Side-chain changes in a nanobody against a Bacteroidota sorting-domain protein

The target is a secretion system C-terminal sorting domain-containing protein from unclassified Bacteroidota.

Target sequence: MFFVLFARSRLSYPNPSSGQVTVRYALPEAAHVEMALFDMLGRRMQELASESQSARSHRLTFDTEGLSSGMYFIHMRADDFTATQAVTIVK

Starting nanobody, numbered sequentially along the chain: QVQLVESGGGLVQAGGSLRLSCAASGYTHNIISMGWFRQAPGKEREGVAAMSFKGDSTLYADSVKGRFTISRDKGKNTVYLQMDSLKPEDTATYYCAALTGRRFMFSMHQWGQGTQVTVSS

A model of the two together, with the target as the first chain:
């Protein structure tokens, strides 16, 4: 079973600005998905998903307003599968 | 699959300095970030300082900002924590941690065995 977590982060160009990050992933089977954003110290910044999702490709967008520039981690759990993806936020 | 070795802990008077080192070896290609966490007796482990593996991002806990500096050797998988203006409240076991692309934050990730830092009045 194979999950592809892709995060492309490019914040909105106008300064001051906040941007959006789109996360793409594919579920080979329906699963309960928990997804959250964490900083480099392991602090939970935002809940991104907590719901059952069908077996297909998914796209989730979240707002980075209120986050400082830096490296963050998107952590996903889909039933017994887990994955972590680094995302860089630039302000 | 990553081995982490901490060094540099010890006993120091308040206001003093220590420099911690953490060398990573093994399967280091998947390391995304490295950092320092600490745990005092009866408290939960807390993040102190971390940096991206490329060295272009750093983050500090508010309680140590301005006093502690995380850094790394270019070309080596060694990170350092320079601890200046130490306070008795900084007394804890300090753990090096590496976050890999598989998992992060949770108890099964790569941790060192810890090095004790004791700050006396």
């Amino acid at each position: 079973m194979f999950f592809v977590l892709f995060a492309r982060s490019r914040l909105s160009y106008p300064n001051p600005s906040s941007g959006q990050v789109t996360v793409r992933y594919a579920l080979p089977e329906a699963a309960h998905v928990e997804m959250a954003l964490f900083d480099m110290l392991g602090r939970r910044m935002q809940e991104l998903a907590s719901e059952s999702q069908s077996a297909r490709s998914h796209r989730l967008t979240f707002d980075t307003e209120g986050l400082s520039s830096g490296m963050y981690f998107i952590h996903m759990r889909a039933d017994d599968f887990t994955a972590t993806q680094a995302v860089t936020i630039v302000k | 699959q990553v081995q982490l070795v901490e060094s540099g802990g010890g006993l120091v008077q308040a206001g003093g300095s220590l420099r911690l080192s953490c060398a990573a070896s093994g399967y280091t290609h998947n390391i995304i970030s490295m950092g320092w966490f600490r745990q005092a007796p009866g408290k939960e482990r807390e993040g102190v300082a971390a940096m991206s593996f490329k060295g272009d991002s750093t983050l500090y806990a508010d309680s140590v900002k301005g006093r502690f500096t995380i850094s790394r050797d270019k070309g080596k998988n060694t990170v350092y924590l320079q601890m200046d203006s130490l306070k008795p409240e900084d007394t804890a076991t300090y753990y090096c941690a590496a976050l890999t692309g598989r998992r992060f934050m949770f108890s099964m990730h790569q941790w060192g065995q810890g090095t004790q830092v004791t700050v006396s009045s």

All structures and binding effects described here were computed, and none has been tested by experiment.

1. The first mutant combined I32M in CDR1, L59D in CDR2 and M105Y in CDR3. Ile32 had rested against target Met71 and Phe73, Leu59 against target Asp39, Met40 and Leu41, and Met105 had no steady partner. The calculation strongly disfavored the mutant and gave no reliable pose. A carboxylate beside target Asp39 and two hydrophobic residues may have been costly. The starting design remained the incumbent, the best so far.

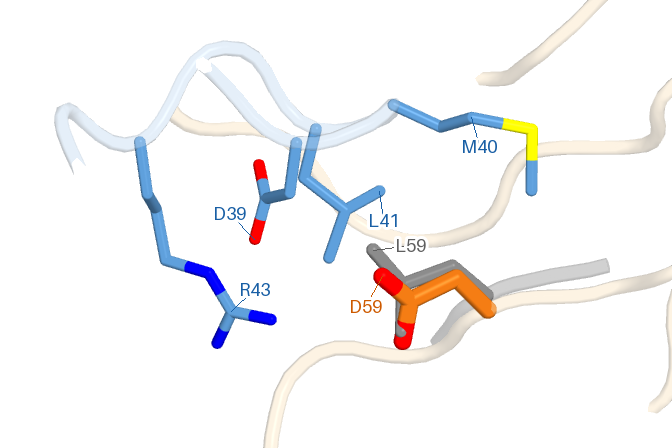
L59D beside target Asp39, Met40, Leu41 and Arg43, with the old side chain gray, the new one orange and target residues blue. Each close-up shows one of several predicted models, with close polar atoms joined by dashes; some don't hold up in repeat predictions, and the text doesn't count them.

2. I32V shortened the side chain touching target Met71 and Phe73, while S57G removed one that grazed target Met40, Gly70 and Met71. This mutant was predicted to bind far more weakly, and its placement was uncertain. Trimming two contacts while making CDR2 more flexible may have been too much, although neither change was tested alone.

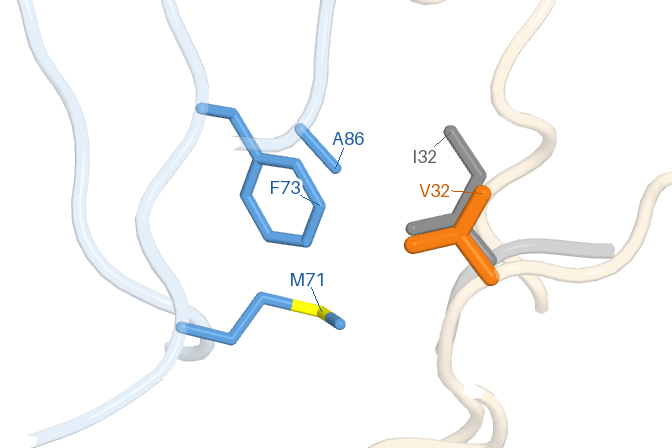
I32V near target Met71, Phe73 and Ala86, with the mutant laid onto the earlier pose.

3. S52A and L59V both altered CDR2, where Ser52 lay against target Met71 and Leu59 covered target Asp39 through Leu41. The pair was predicted to bind worse. Ala52 touched both Met40 and Met71, and binder Phe106 reached target Thr82, but Val59 lost Asp39. The added contacts apparently did not offset the shorter side chain or the missing hydroxyl.

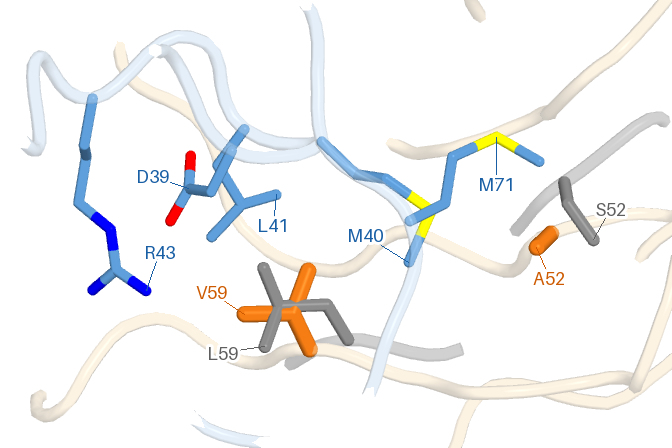
L59V and S52A with target Asp39, Met40, Leu41 and Met71.

4. Next came S57Y, L59S and the CDR3 change R103D. Ser57 had brushed target Met40, Gly70 and Met71, Leu59 had lain along target Asp39 through Leu41, and Arg103 had no regular contact. Predicted binding was essentially unchanged, so the incumbent stayed. Tyr57 leaned on target Met40, Gly70 and Thr88, perhaps compensating for Ser59, which kept only Met40 and Leu41. Asp103 found no partner.

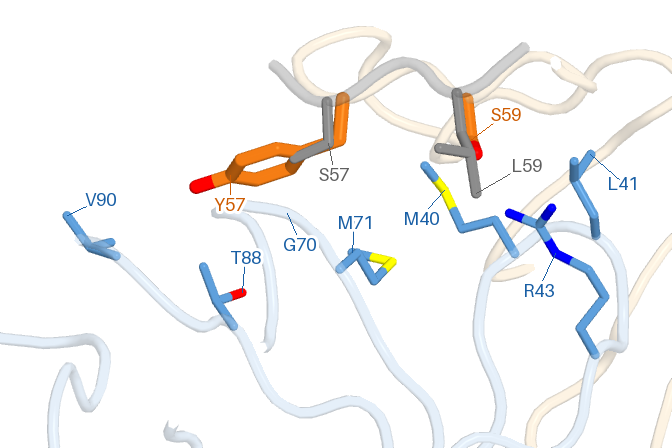
S57Y and L59S with target Met40, Leu41, Gly70 and Thr88.

5. I32F and S52N enlarged two residues that met target Met71, with Ile32 also touching target Phe73. By the model, this mutant was much less likely to bind. No dependable pose emerged, so crowding around Met71 is only a possible explanation.

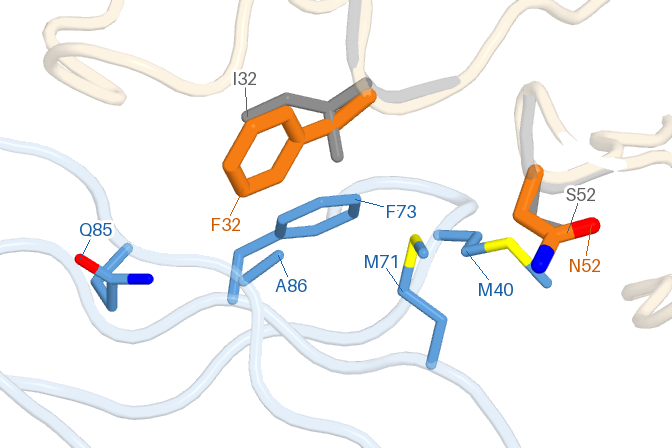
I32F and S52N near target Met40, Met71 and Phe73, with the mutant laid onto the earlier pose.

6. F104L, M105G and F106I rewrote a stretch of CDR3 whose only contact was a light one between Phe104 and target Thr84. The changes were predicted to destabilize the complex. The nanobody shifted, bringing Leu104 against target Phe38, Phe73 and His75, while Gly105 and Ile106 skimmed target Phe38 and Arg77, respectively. Binder Ser33 gained a hydrogen bond to the backbone of target Met40, but binder Leu99 left Phe73. The new arrangement may have displaced packing more useful than what it added.

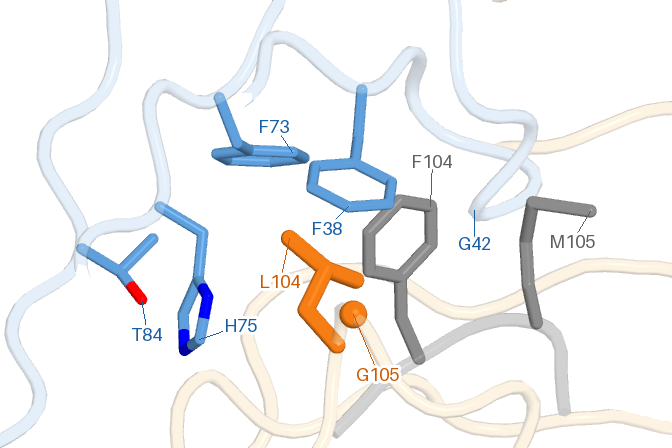
F104L and M105G near target Phe38, Phe73 and His75, with the old binder laid onto the new pose.

7. I32V was paired with L99Y in CDR3. Both original residues touched target Phe73, and Ile32 also met target Met71. The calculation favored this mutant, which became the incumbent. Val32 retained only Phe73, while Tyr99 spanned Phe73 and target Thr84. An aromatic ring plausibly covers this strand surface better than leucine does. The result also showed that Val32, present in mutant 2, was acceptable in another combination.

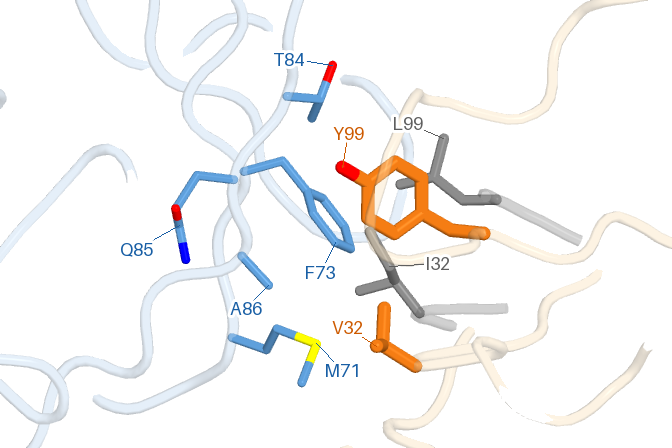
L99Y and I32V with target Met71, Phe73 and Thr84.

8. F53W, S57N and F106I were added to the new incumbent. Phe53 in CDR2 and Phe106 in CDR3 had no steady partners, and Ser57 lay at the edge of target Met40, Gly70 and Met71. The calculation showed no real preference, and the changes were dropped. The pose moved and Asn57 settled against Gly70, but Trp53 and Ile106 stayed unengaged, which may explain the small effect.

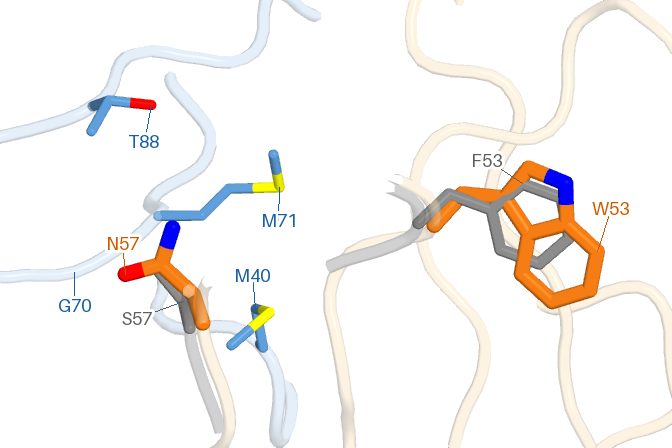
S57N and F53W with target Met40, Gly70 and Met71.

9. This mutant carried S52T, L59N and R102L. Ser52 had contacted target Met71, Leu59 target Asp39 through Leu41, and Arg102 in CDR3 had grazed target Ala83 and Thr84. It was predicted to bind more weakly. In a shifted pose, Thr52 added Met40 and binder Phe106 reached Thr84, but Asn59 kept only Leu41 and Leu102 had no lasting contact. Reduced coverage of the Met40 loop by residue 59 may have contributed.

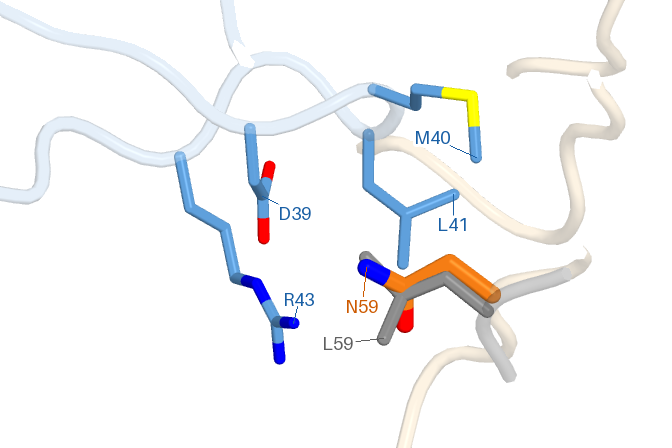
L59N beside target Asp39, Met40, Leu41 and Arg43.

10. S33I in CDR1 was combined with S52Y and L59D. Ser33 had lightly touched target Met40, Met71 and Phe73, Ser52 had sat against Met71, and Leu59 against target Asp39 through Leu41. The mutant was predicted to bind far worse and could not be placed with confidence. Two bulky replacements for serine could have crowded the target methionines, while Asp59 again put charge near a largely hydrophobic patch.

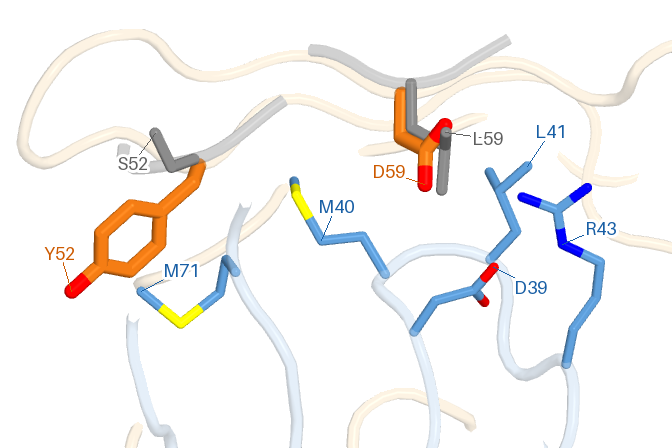
L59D and S52Y with target Asp39, Met40, Leu41 and Met71.

11. S52Y, L59I and Y99I replaced the residues facing target Met71, target Asp39 through Leu41, and target Phe73 and Thr84, respectively. The set was predicted to destabilize the complex severely, and no trustworthy pose was found. Tyr52 may have been too large, but the lost ring at 99 and the altered branching at 59 were also candidates.

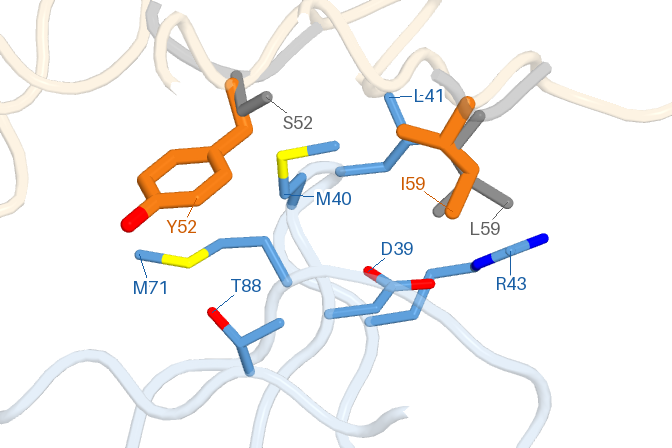
L59I and S52Y with target Asp39, Met40, Leu41 and Met71.

12. S57N and M105G changed a serine that skimmed target Met40, Gly70 and Met71 and a methionine with no regular partner. Predicted binding stayed about level, and the incumbent was kept. The pose shifted, Asn57 met Gly70, Gly105 made backbone hydrogen bonding with target Thr82, and binder Met108 reached target Phe38. These contacts did not explain the lack of gain.

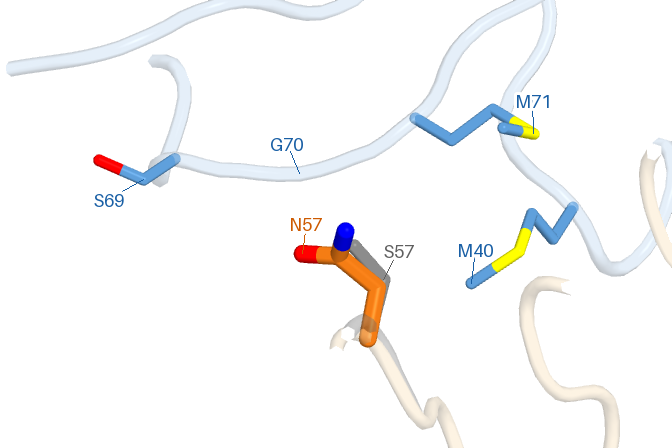
S57N near target Met40, Ser69, Gly70 and Met71.

13. F53W, M105G and the CDR3 change S107L altered three residues that had no steady contact with the target. This mutant was predicted to bind more tightly and became the incumbent. In a shifted pose, Leu107 nestled against target Phe73, Thr84, Gln85 and Ala86, and its backbone hydrogen-bonded to that of Thr84. Binder Phe104 gained a backbone hydrogen bond to Gln85, and binder Phe106 reached target Phe3 and Phe81, although Val32 left Phe73. Gly105 grazed Thr84 and Gln85, while Trp53 remained free. Leucine probably anchored CDR3 along the strand, perhaps helped by glycine's flexibility, but no mutant isolated it.

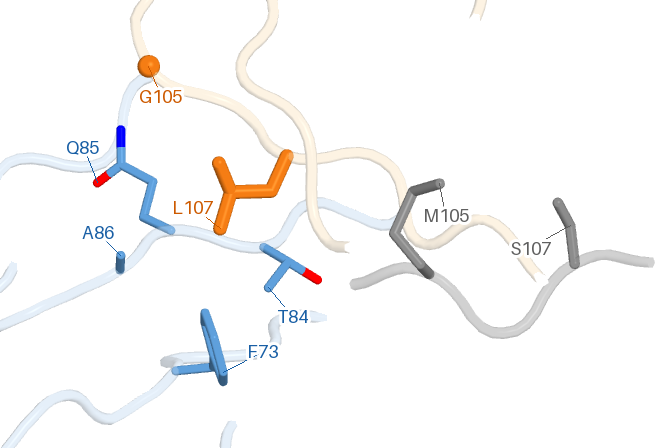
S107L and M105G with target Phe73, Thr84, Gln85 and Ala86, with the old binder laid onto the new pose.

14. S57N, T58I and F106I followed. In CDR2, Ser57 had brushed target Met40, Gly70 and Met71, and Thr58 only Met40. Phe106 by now lay against target Phe3, Val4, Phe81, Ala83 and Gln85. The mutant was about as likely to bind, by the model, and was not adopted. Asn57 rested on Gly70, Ile58 still only grazed Met40, and Ile106 kept just Ala83. The contacts did not reveal why losing the ring cost so little.

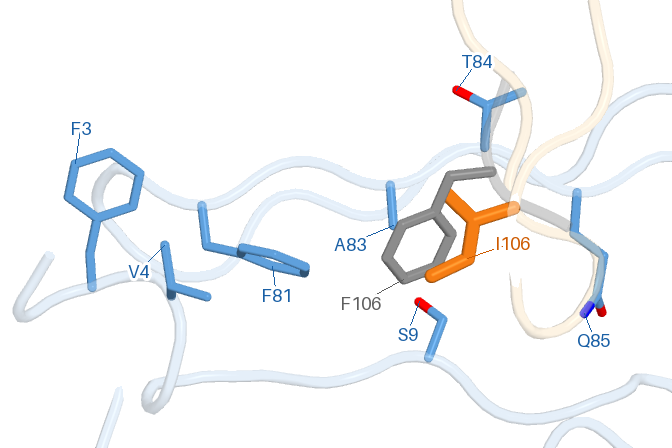
F106I with target Phe3, Val4, Phe81, Ala83 and Gln85.

15. S57N and F106I were then tried without T58I, replacing the same lightly engaged serine and the ring that reached from target Phe3 to Gln85. Predicted binding again held steady. Asn57 touched target Gly70 and Ile106 target Ala83, as before, suggesting that Ile58 had mattered little.

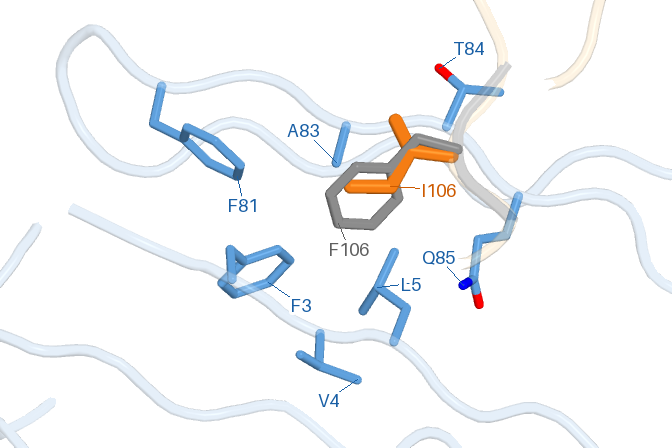
F106I among target Phe3, Val4, Leu5, Phe81 and Ala83.

16. F106I was paired with T100V in CDR3. Thr100 had no steady partner, unlike Phe106 with its patch around target Phe3 and Phe81. The calculation neither favored nor disfavored the pair. Val100 stayed out of contact and Ile106 touched only target Ala83, so Asn57 was apparently not needed to compensate for the missing ring.

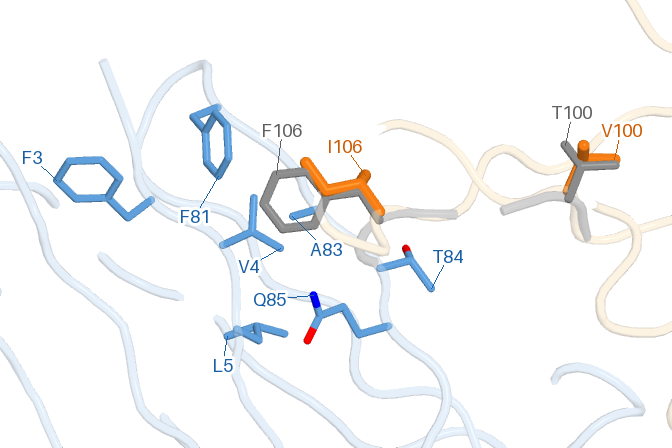
F106I and T100V with target Phe3, Val4, Phe81 and Ala83.

17. S33G removed a side chain that grazed target Met40, Met71 and Phe73, and L107F enlarged the one seated on target Phe73 and Thr84 through Ala86. The mutant was predicted to bind worse. The pose moved, Gly33 lost contact, and Phe107 touched only Thr84, without the backbone hydrogen bond. Binder Tyr99 left Thr84 to hydrogen-bond with the Met40 backbone, Ser52 left Met71, and Phe104 lost its bond to Gln85. The ring may have fitted poorly in leucine's place, though Gly33 could also have contributed.

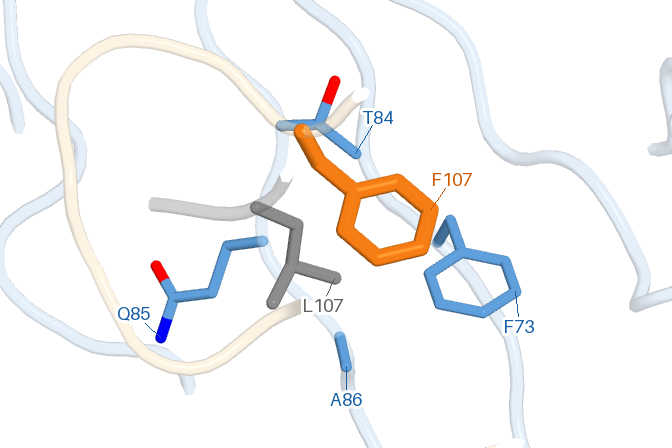
L107F beside target Phe73, Thr84, Gln85 and Ala86.

18. T58I and F106I replaced a threonine that skimmed target Met40 and the ring lying on target Phe3, Val4, Phe81, Ala83 and Gln85. Predicted binding was much the same, and the incumbent stood. Ile58 barely reached Met40 and Ile106 retained only Ala83, again suggesting that both positions were tolerant.

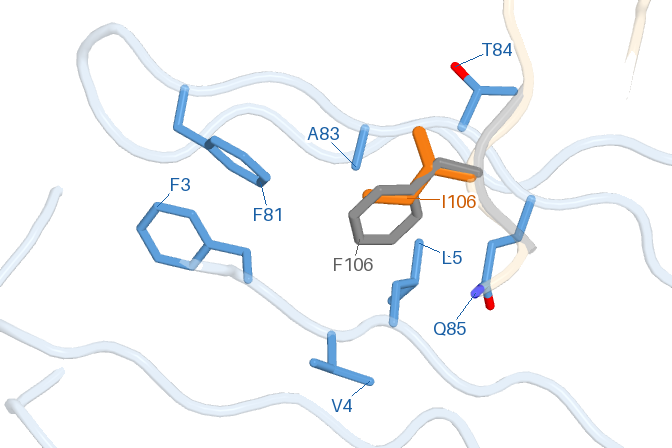
F106I near target Phe3, Val4, Phe81, Ala83 and Gln85.

The best design overall was mutant 13, carrying I32V, F53W, L99Y, M105G and S107L. It was predicted to bind far better than the starting nanobody, with moderate confidence in the modeled interface.

Final sequence: QVQLVESGGGLVQAGGSLRLSCAASGYTHNIVSMGWFRQAPGKEREGVAAMSWKGDSTLYADSVKGRFTISRDKGKNTVYLQMDSLKPEDTATYYCAAYTGRRFGFLMHQWGQGTQVTVSS

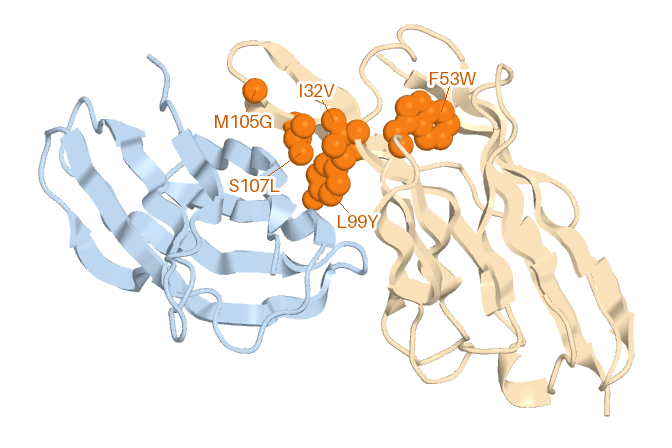
The final complex, with the target pale blue, the binder pale orange and side chains that differ from the start as orange spheres.

The predictions favor a binder that covers two largely hydrophobic regions of this target. On the strand surface formed by target Phe73 and Thr84 through Ala86, they favor an aromatic residue at binder position 99 and a leucine at 107, supported by backbone hydrogen bonds from binder residues 107 and 104. Around target Met40, Leu41 and Met71, they favor keeping the compact packing of binder Val32, Phe37, Ala50, Ser52 and Leu59, although positions 37 and 50 were never varied. Leucine at 59 was not indispensable, since serine was tolerated alongside Tyr57.

The predictions argue against bulky residues at binder positions 32, 33 and 52, aspartate at 59 and phenylalanine at 107, with the caution that each appeared only alongside other changes. Positions 53, 58, 100 and 103 seemed to matter little, and 106 accepted isoleucine despite losing most of its contacts. Extra contacts alone were a poor guide: the favored changes added hydrophobic cover on the Phe73 and Thr84 surface while preserving the hold on Met40 and Leu41.